# Side-chain swaps in a minibinder against a DUF3562 protein

The target was a DUF3562 domain-containing protein from Micrococcales.

Target sequence: MSLEEELKAVAKVVDRLAERFPHIPRASIERAVLDEHTALDGSPIRDFVPVLVERGARGRLRGHAASGDA

Starting binder, the first template: QKKETKKMKKARKKLIKYAEVQSKKVAKFIKKNKRPPTSEEYQEFVYEIAEEVDDIDLDLDNDEQLLVLKDVAKIVIKKAKKKLKKKKKKKQ

Nothing here rests on binding measurements; every structure and every effect is a prediction.

## N62D

The way I see it, N62D was a non-event for predicted binding. It put a negative charge on the binder's third helix, but neither version settled into a reliable position on the target, so there were no contacts to compare. The template stayed.

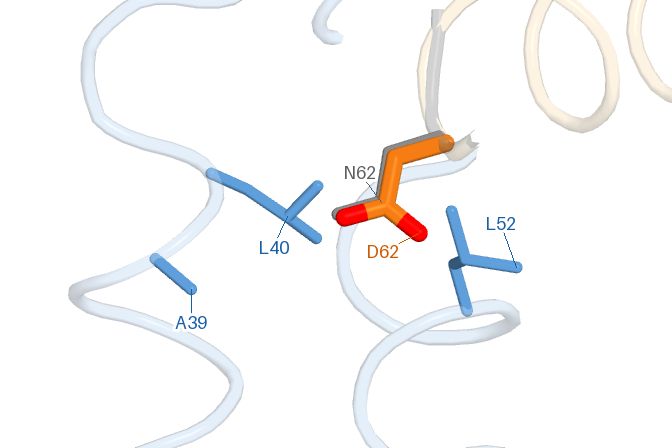
N62D near target Ala39, Leu40 and Leu52, with the old side chain gray, the new one orange and target residues blue. The close-ups each come from a single predicted structure, whose polar contacts are dashed; the text follows the consensus of the predictions, so the two can differ.

## L66V

Next came the binder carrying L66V, which underperformed the template in predicted binding and was dropped. Valine is shorter than leucine and less comfortable in a helix, but with neither design confidently placed, contacts could not explain the loss.

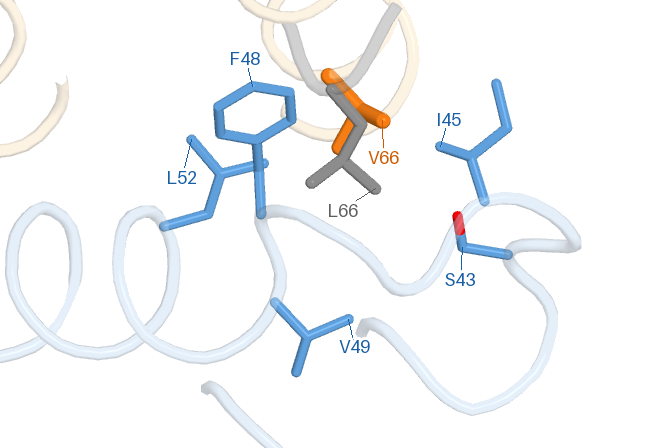
L66V near target Ile45, Phe48, Val49 and Leu52.

## E44K and N62R

Together, E44K and N62R appeared inconsequential for computed binding. They added positive charge to the binder's second and third helices, yet its placement remained uncertain. Neither swap was kept.

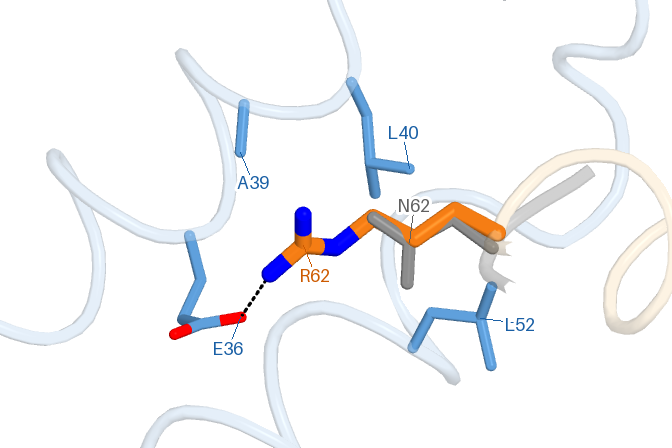
N62R near target Glu36, Ala39, Leu40 and Leu52.

## Y47R

With Y47R, binding was expected to increase greatly over the template. For the first time, the binder took up a well-defined position. Its new Arg47, on the second helix, lay against target Arg16 and Glu54. That glutamate may have welcomed a positive neighbor, but Arg16 carried a like charge, so the contacts explain the large gain only in part. This mutant became the template.

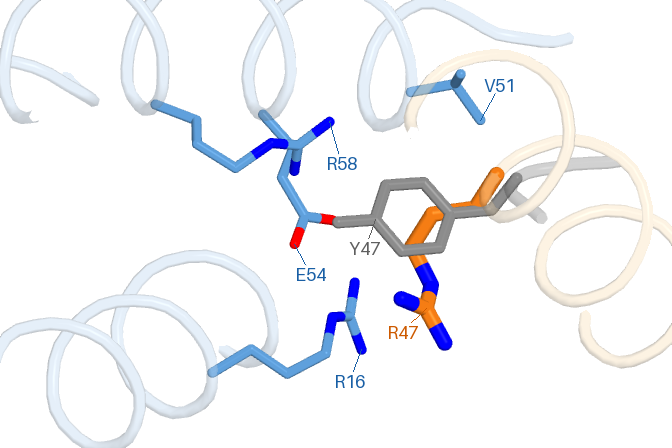
Y47R with target Arg16, Val51, Glu54 and Arg58.

## Y42K and I56V

As I read it, Y42K with I56V was a gain for predicted binding. Binder position 42, on the second helix, only grazed target Phe48 before and after, while loop position 56 kept its backbone hydrogen bond to target Arg55. Elsewhere, binder Gln43 picked up target Pro50, and binder Asp54 lost a salt bridge to Arg55. Neither swap could be credited alone, and both entered the template.

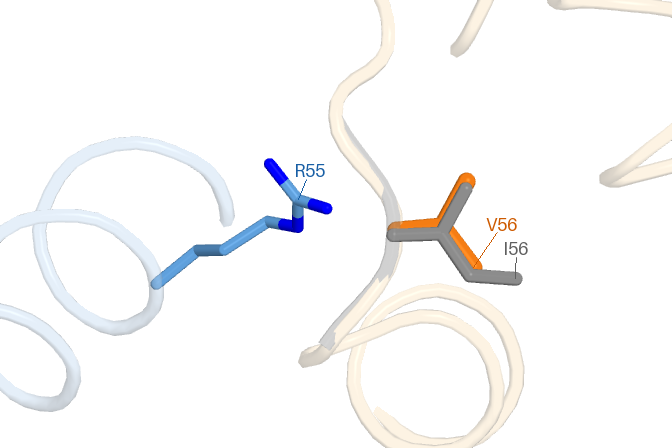
I56V beside target Arg55.

## D54W

The D54W mutant fell short of the template in modelled binding. In the binder's loop, Asp54 had formed salt bridges with target Arg58 and Arg62. Tryptophan instead rested on target Val51, Glu54, Arg55 and Arg58, and binder Val53 lost its backbone hydrogen bond to Arg55. I infer that extra surface did not repay the lost charge pairing, and the swap was discarded.

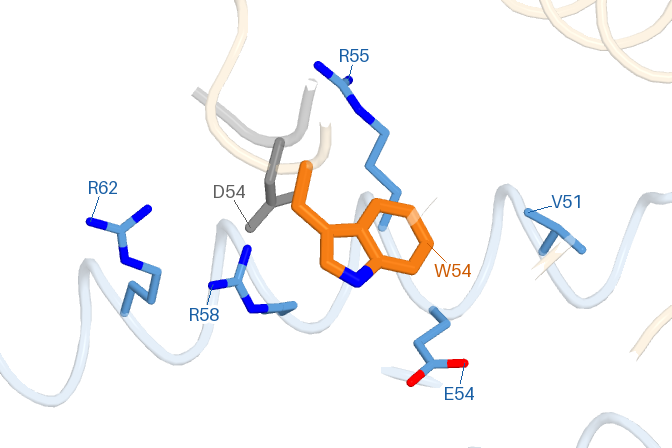
D54W among target Val51, Glu54, Arg55, Arg58 and Arg62.

## K42F and D54Y

K42F with D54Y appeared severely detrimental to predicted binding. Binder Phe42 made no lasting contact, where lysine had brushed target Phe48. Binder Tyr54 leaned on target Arg58 and Arg62 and hydrogen-bonded to the latter, but both salt bridges were gone. Losing the acid probably hurt again, although K42F may have shared the blame. The template stood.

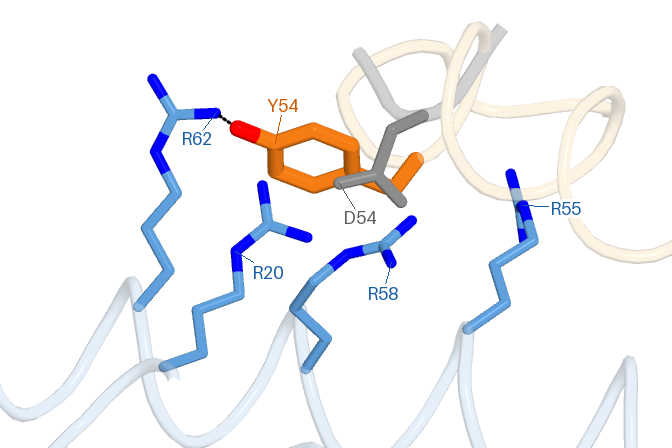
D54Y with target Arg20, Arg55, Arg58 and Arg62.

## Q43V and D54E

With Q43V and D54E, binding was expected to stay level. On the binder's second helix, Gln43 had touched target Met1, Phe48 and Pro50 and hydrogen-bonded to the backbone of Asp47; valine retained only Met1 and Phe48. Binder Glu54 paired with target Arg20 and Arg58, where aspartate had paired with Arg58 and Arg62. The swaps may have offset each other, or both mattered little. Neither was adopted.

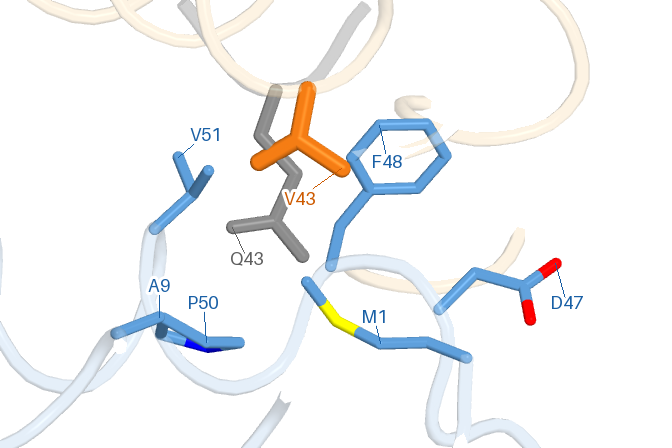
Q43V with target Met1, Asp47, Phe48 and Pro50.

## D63F and L66F

To my eye, D63F with L66F was a heavy loss for predicted binding. On the binder's third helix, Asp63 had hydrogen-bonded to target Ser43, while Leu66 nestled against Ile45, Val49 and Leu52. With both phenylalanines present, the binder no longer docked convincingly. Crowding or the missing hydrogen bond could have been responsible, and the pair was rejected.

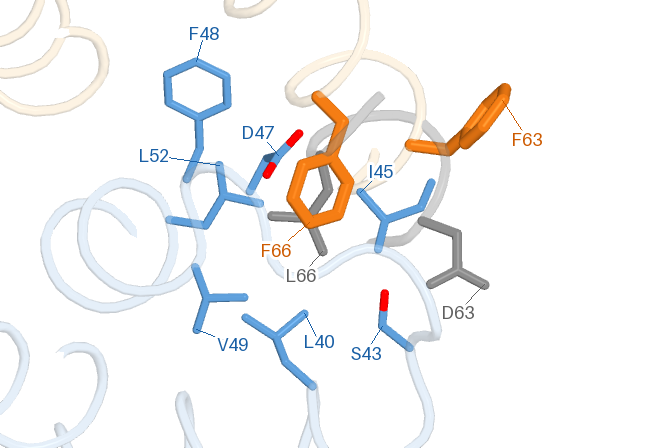
D63F and L66F near target Ser43, Ile45, Val49 and Leu52.

## V46I

Here the binder carried V46I and matched the template in computed binding. Either side chain reached from the second helix to target Phe48, so the extra carbon apparently added little to an existing hydrophobic contact. Valine stayed.

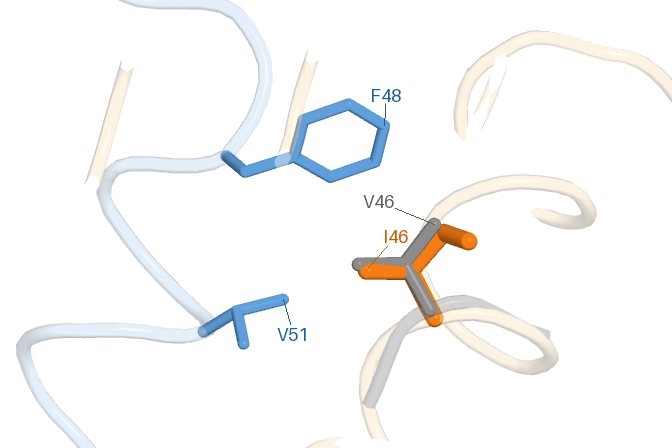
V46I beside target Phe48 and Val51.

## E40Y and L58F

E40Y with L58F appeared to make little difference to predicted binding. On the binder's second helix, Glu40 had formed a salt bridge with target Lys12. Tyrosine hydrogen-bonded to that lysine and spread across Met1, Glu5, Lys8 and Ala9. In the binder's loop, Phe58 lay on target Arg55 as leucine had. Broader contact brought no net benefit, and the template was unchanged.

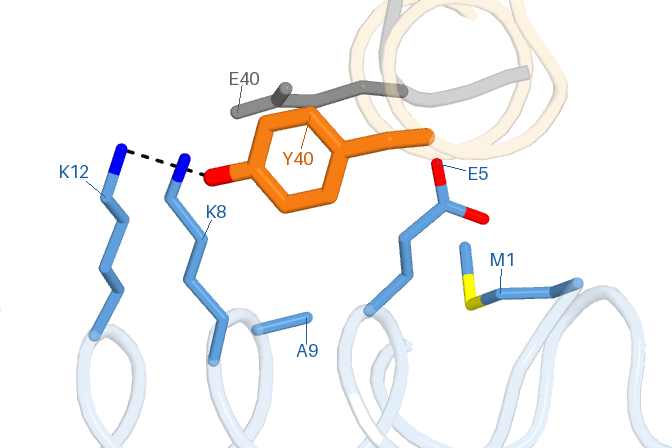
E40Y with target Met1, Glu5, Lys8, Ala9 and Lys12.

## Q65L

Given Q65L, binding was expected to hold steady. Position 65, on the binder's third helix, touched target Leu52 either way. Binder Leu66 and Leu69 gained hydrophobic contacts, but the salt bridges from binder Glu44 to target Arg16 and from binder Glu51 to target Arg20 disappeared, perhaps evening things out. Glutamine remained.

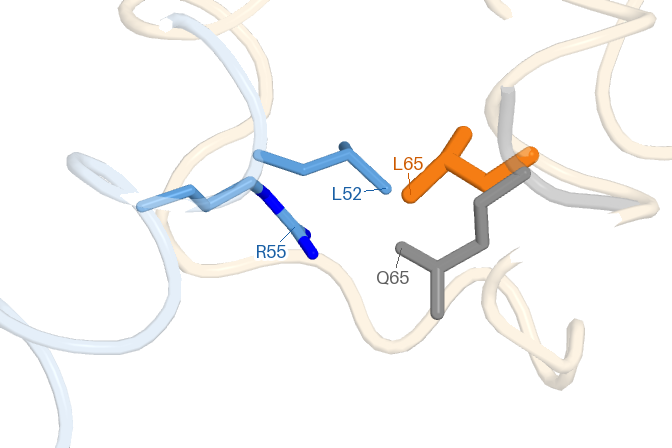
Q65L with target Leu52 and Arg55.

## E51L

In my view, E51L was a loss for modelled binding. Leucine, on the binder's second helix, gave up glutamate's salt bridge to target Arg20 for contact with target Glu54, Arg55 and Arg58 and a backbone hydrogen bond to Arg58. That bridge had also vanished in mutants that held level, so a likelier cause was an oily side chain replacing an acid amid charged residues. The swap was dropped.

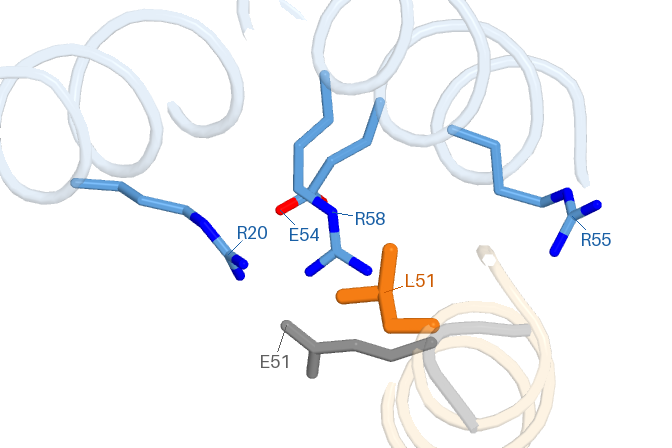
E51L with target Arg20, Glu54, Arg55 and Arg58.

## A50P

The binder carrying A50P trailed the template badly in predicted binding. Its Ala50 had only skimmed target Val51 and Arg55, and proline held no steady contact. More tellingly, binder Val53 and Val56 lost their backbone hydrogen bonds to Arg55, and binder Leu58 came away from it. Proline, which lacks a backbone amide hydrogen, probably distorted the second helix and the following loop. Alanine stayed.

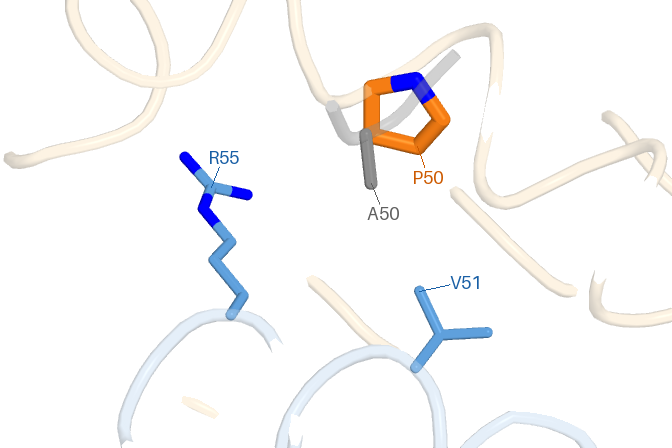
A50P near target Val51 and Arg55.

## Q43E

Q43E appeared neutral for computed binding. At binder position 43, glutamate kept the contacts with target Met1, Phe48 and Pro50 and added Val51, but lost the hydrogen bond to the Asp47 backbone. That bond therefore seemed dispensable, and the template did not change.

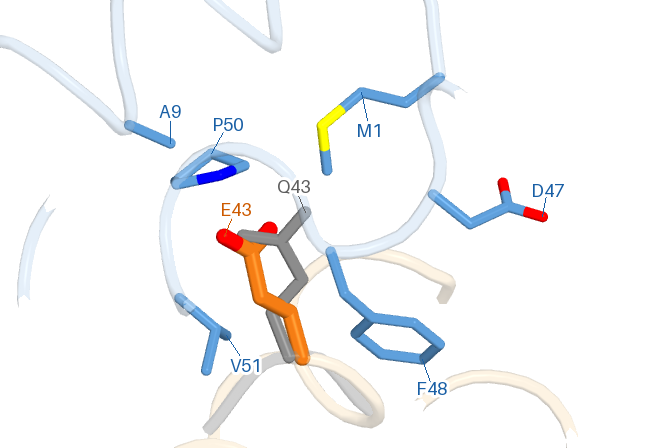
Q43E with target Met1, Asp47, Phe48, Pro50 and Val51.

## Q1N, I16L and D54E

Once Q1N, I16L and D54E were combined, binding was expected to increase over the template. Binder positions 1, at the terminus, and 16, in the first helix, had no steady target contact before or after. The longer Glu54 in the binder's loop kept the salt bridges to target Arg58 and Arg62 and added Arg20, which binder Glu51 released. That is a tempting explanation, but D54E was never tested alone and had brought no gain alongside Q43V. All three swaps were kept.

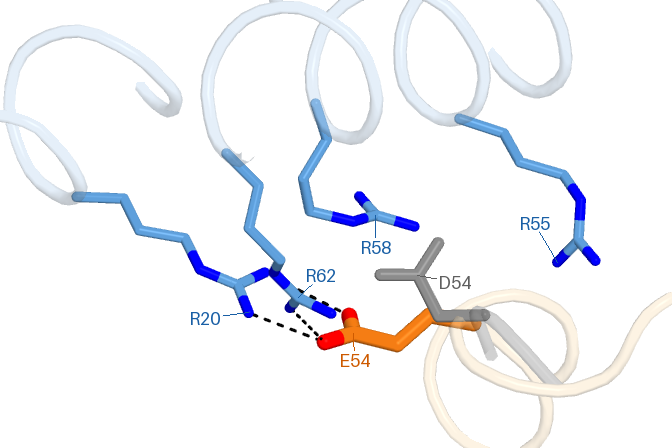
D54E with target Arg20, Arg55, Arg58 and Arg62.

## The resulting design

That mutant was the best overall, with a confidently modelled interface and far better predicted binding than the start. It carried Q1N, I16L, Y42K, Y47R, D54E and I56V.

Final sequence: NKKETKKMKKARKKLLKYAEVQSKKVAKFIKKNKRPPTSEEKQEFVREIAEEVEDVDLDLDNDEQLLVLKDVAKIVIKKAKKKLKKKKKKKQ

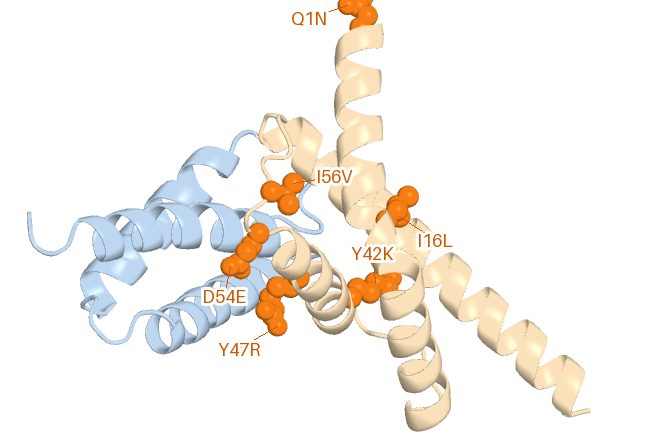
The whole final complex, with the target pale blue, the binder pale orange and side chains that differ from the start as orange spheres.

## What the target wants

The predictions favored arginine over tyrosine at binder position 47, the swap that first gave a well-defined complex. They also favored acids facing the target's arginines: binder Glu54 against Arg20, Arg58 and Arg62, with Asp55 joining it at Arg62 and Glu51 nearby. The backbone of binder Val53 and Val56 held target Arg55, with Leu58 lying against it.

The target's hydrophobic patch of Ile45, Phe48, Val49, Val51 and Leu52 was covered by aliphatic side chains at binder positions 46, 66, 67, 69 and 73. At its rim, binder Asp63 hydrogen-bonded to target Ser43 and binder Lys70 paired with target Asp47. Binder positions 43, 46 and 65 tolerated the alternatives tried.

The predictions argued against aromatics at binder position 54, leucine at 51, proline at 50, phenylalanines at 63 and 66 together and, less certainly, valine at 66. They favored charge pairing and an undisturbed loop over simply touching more of the target.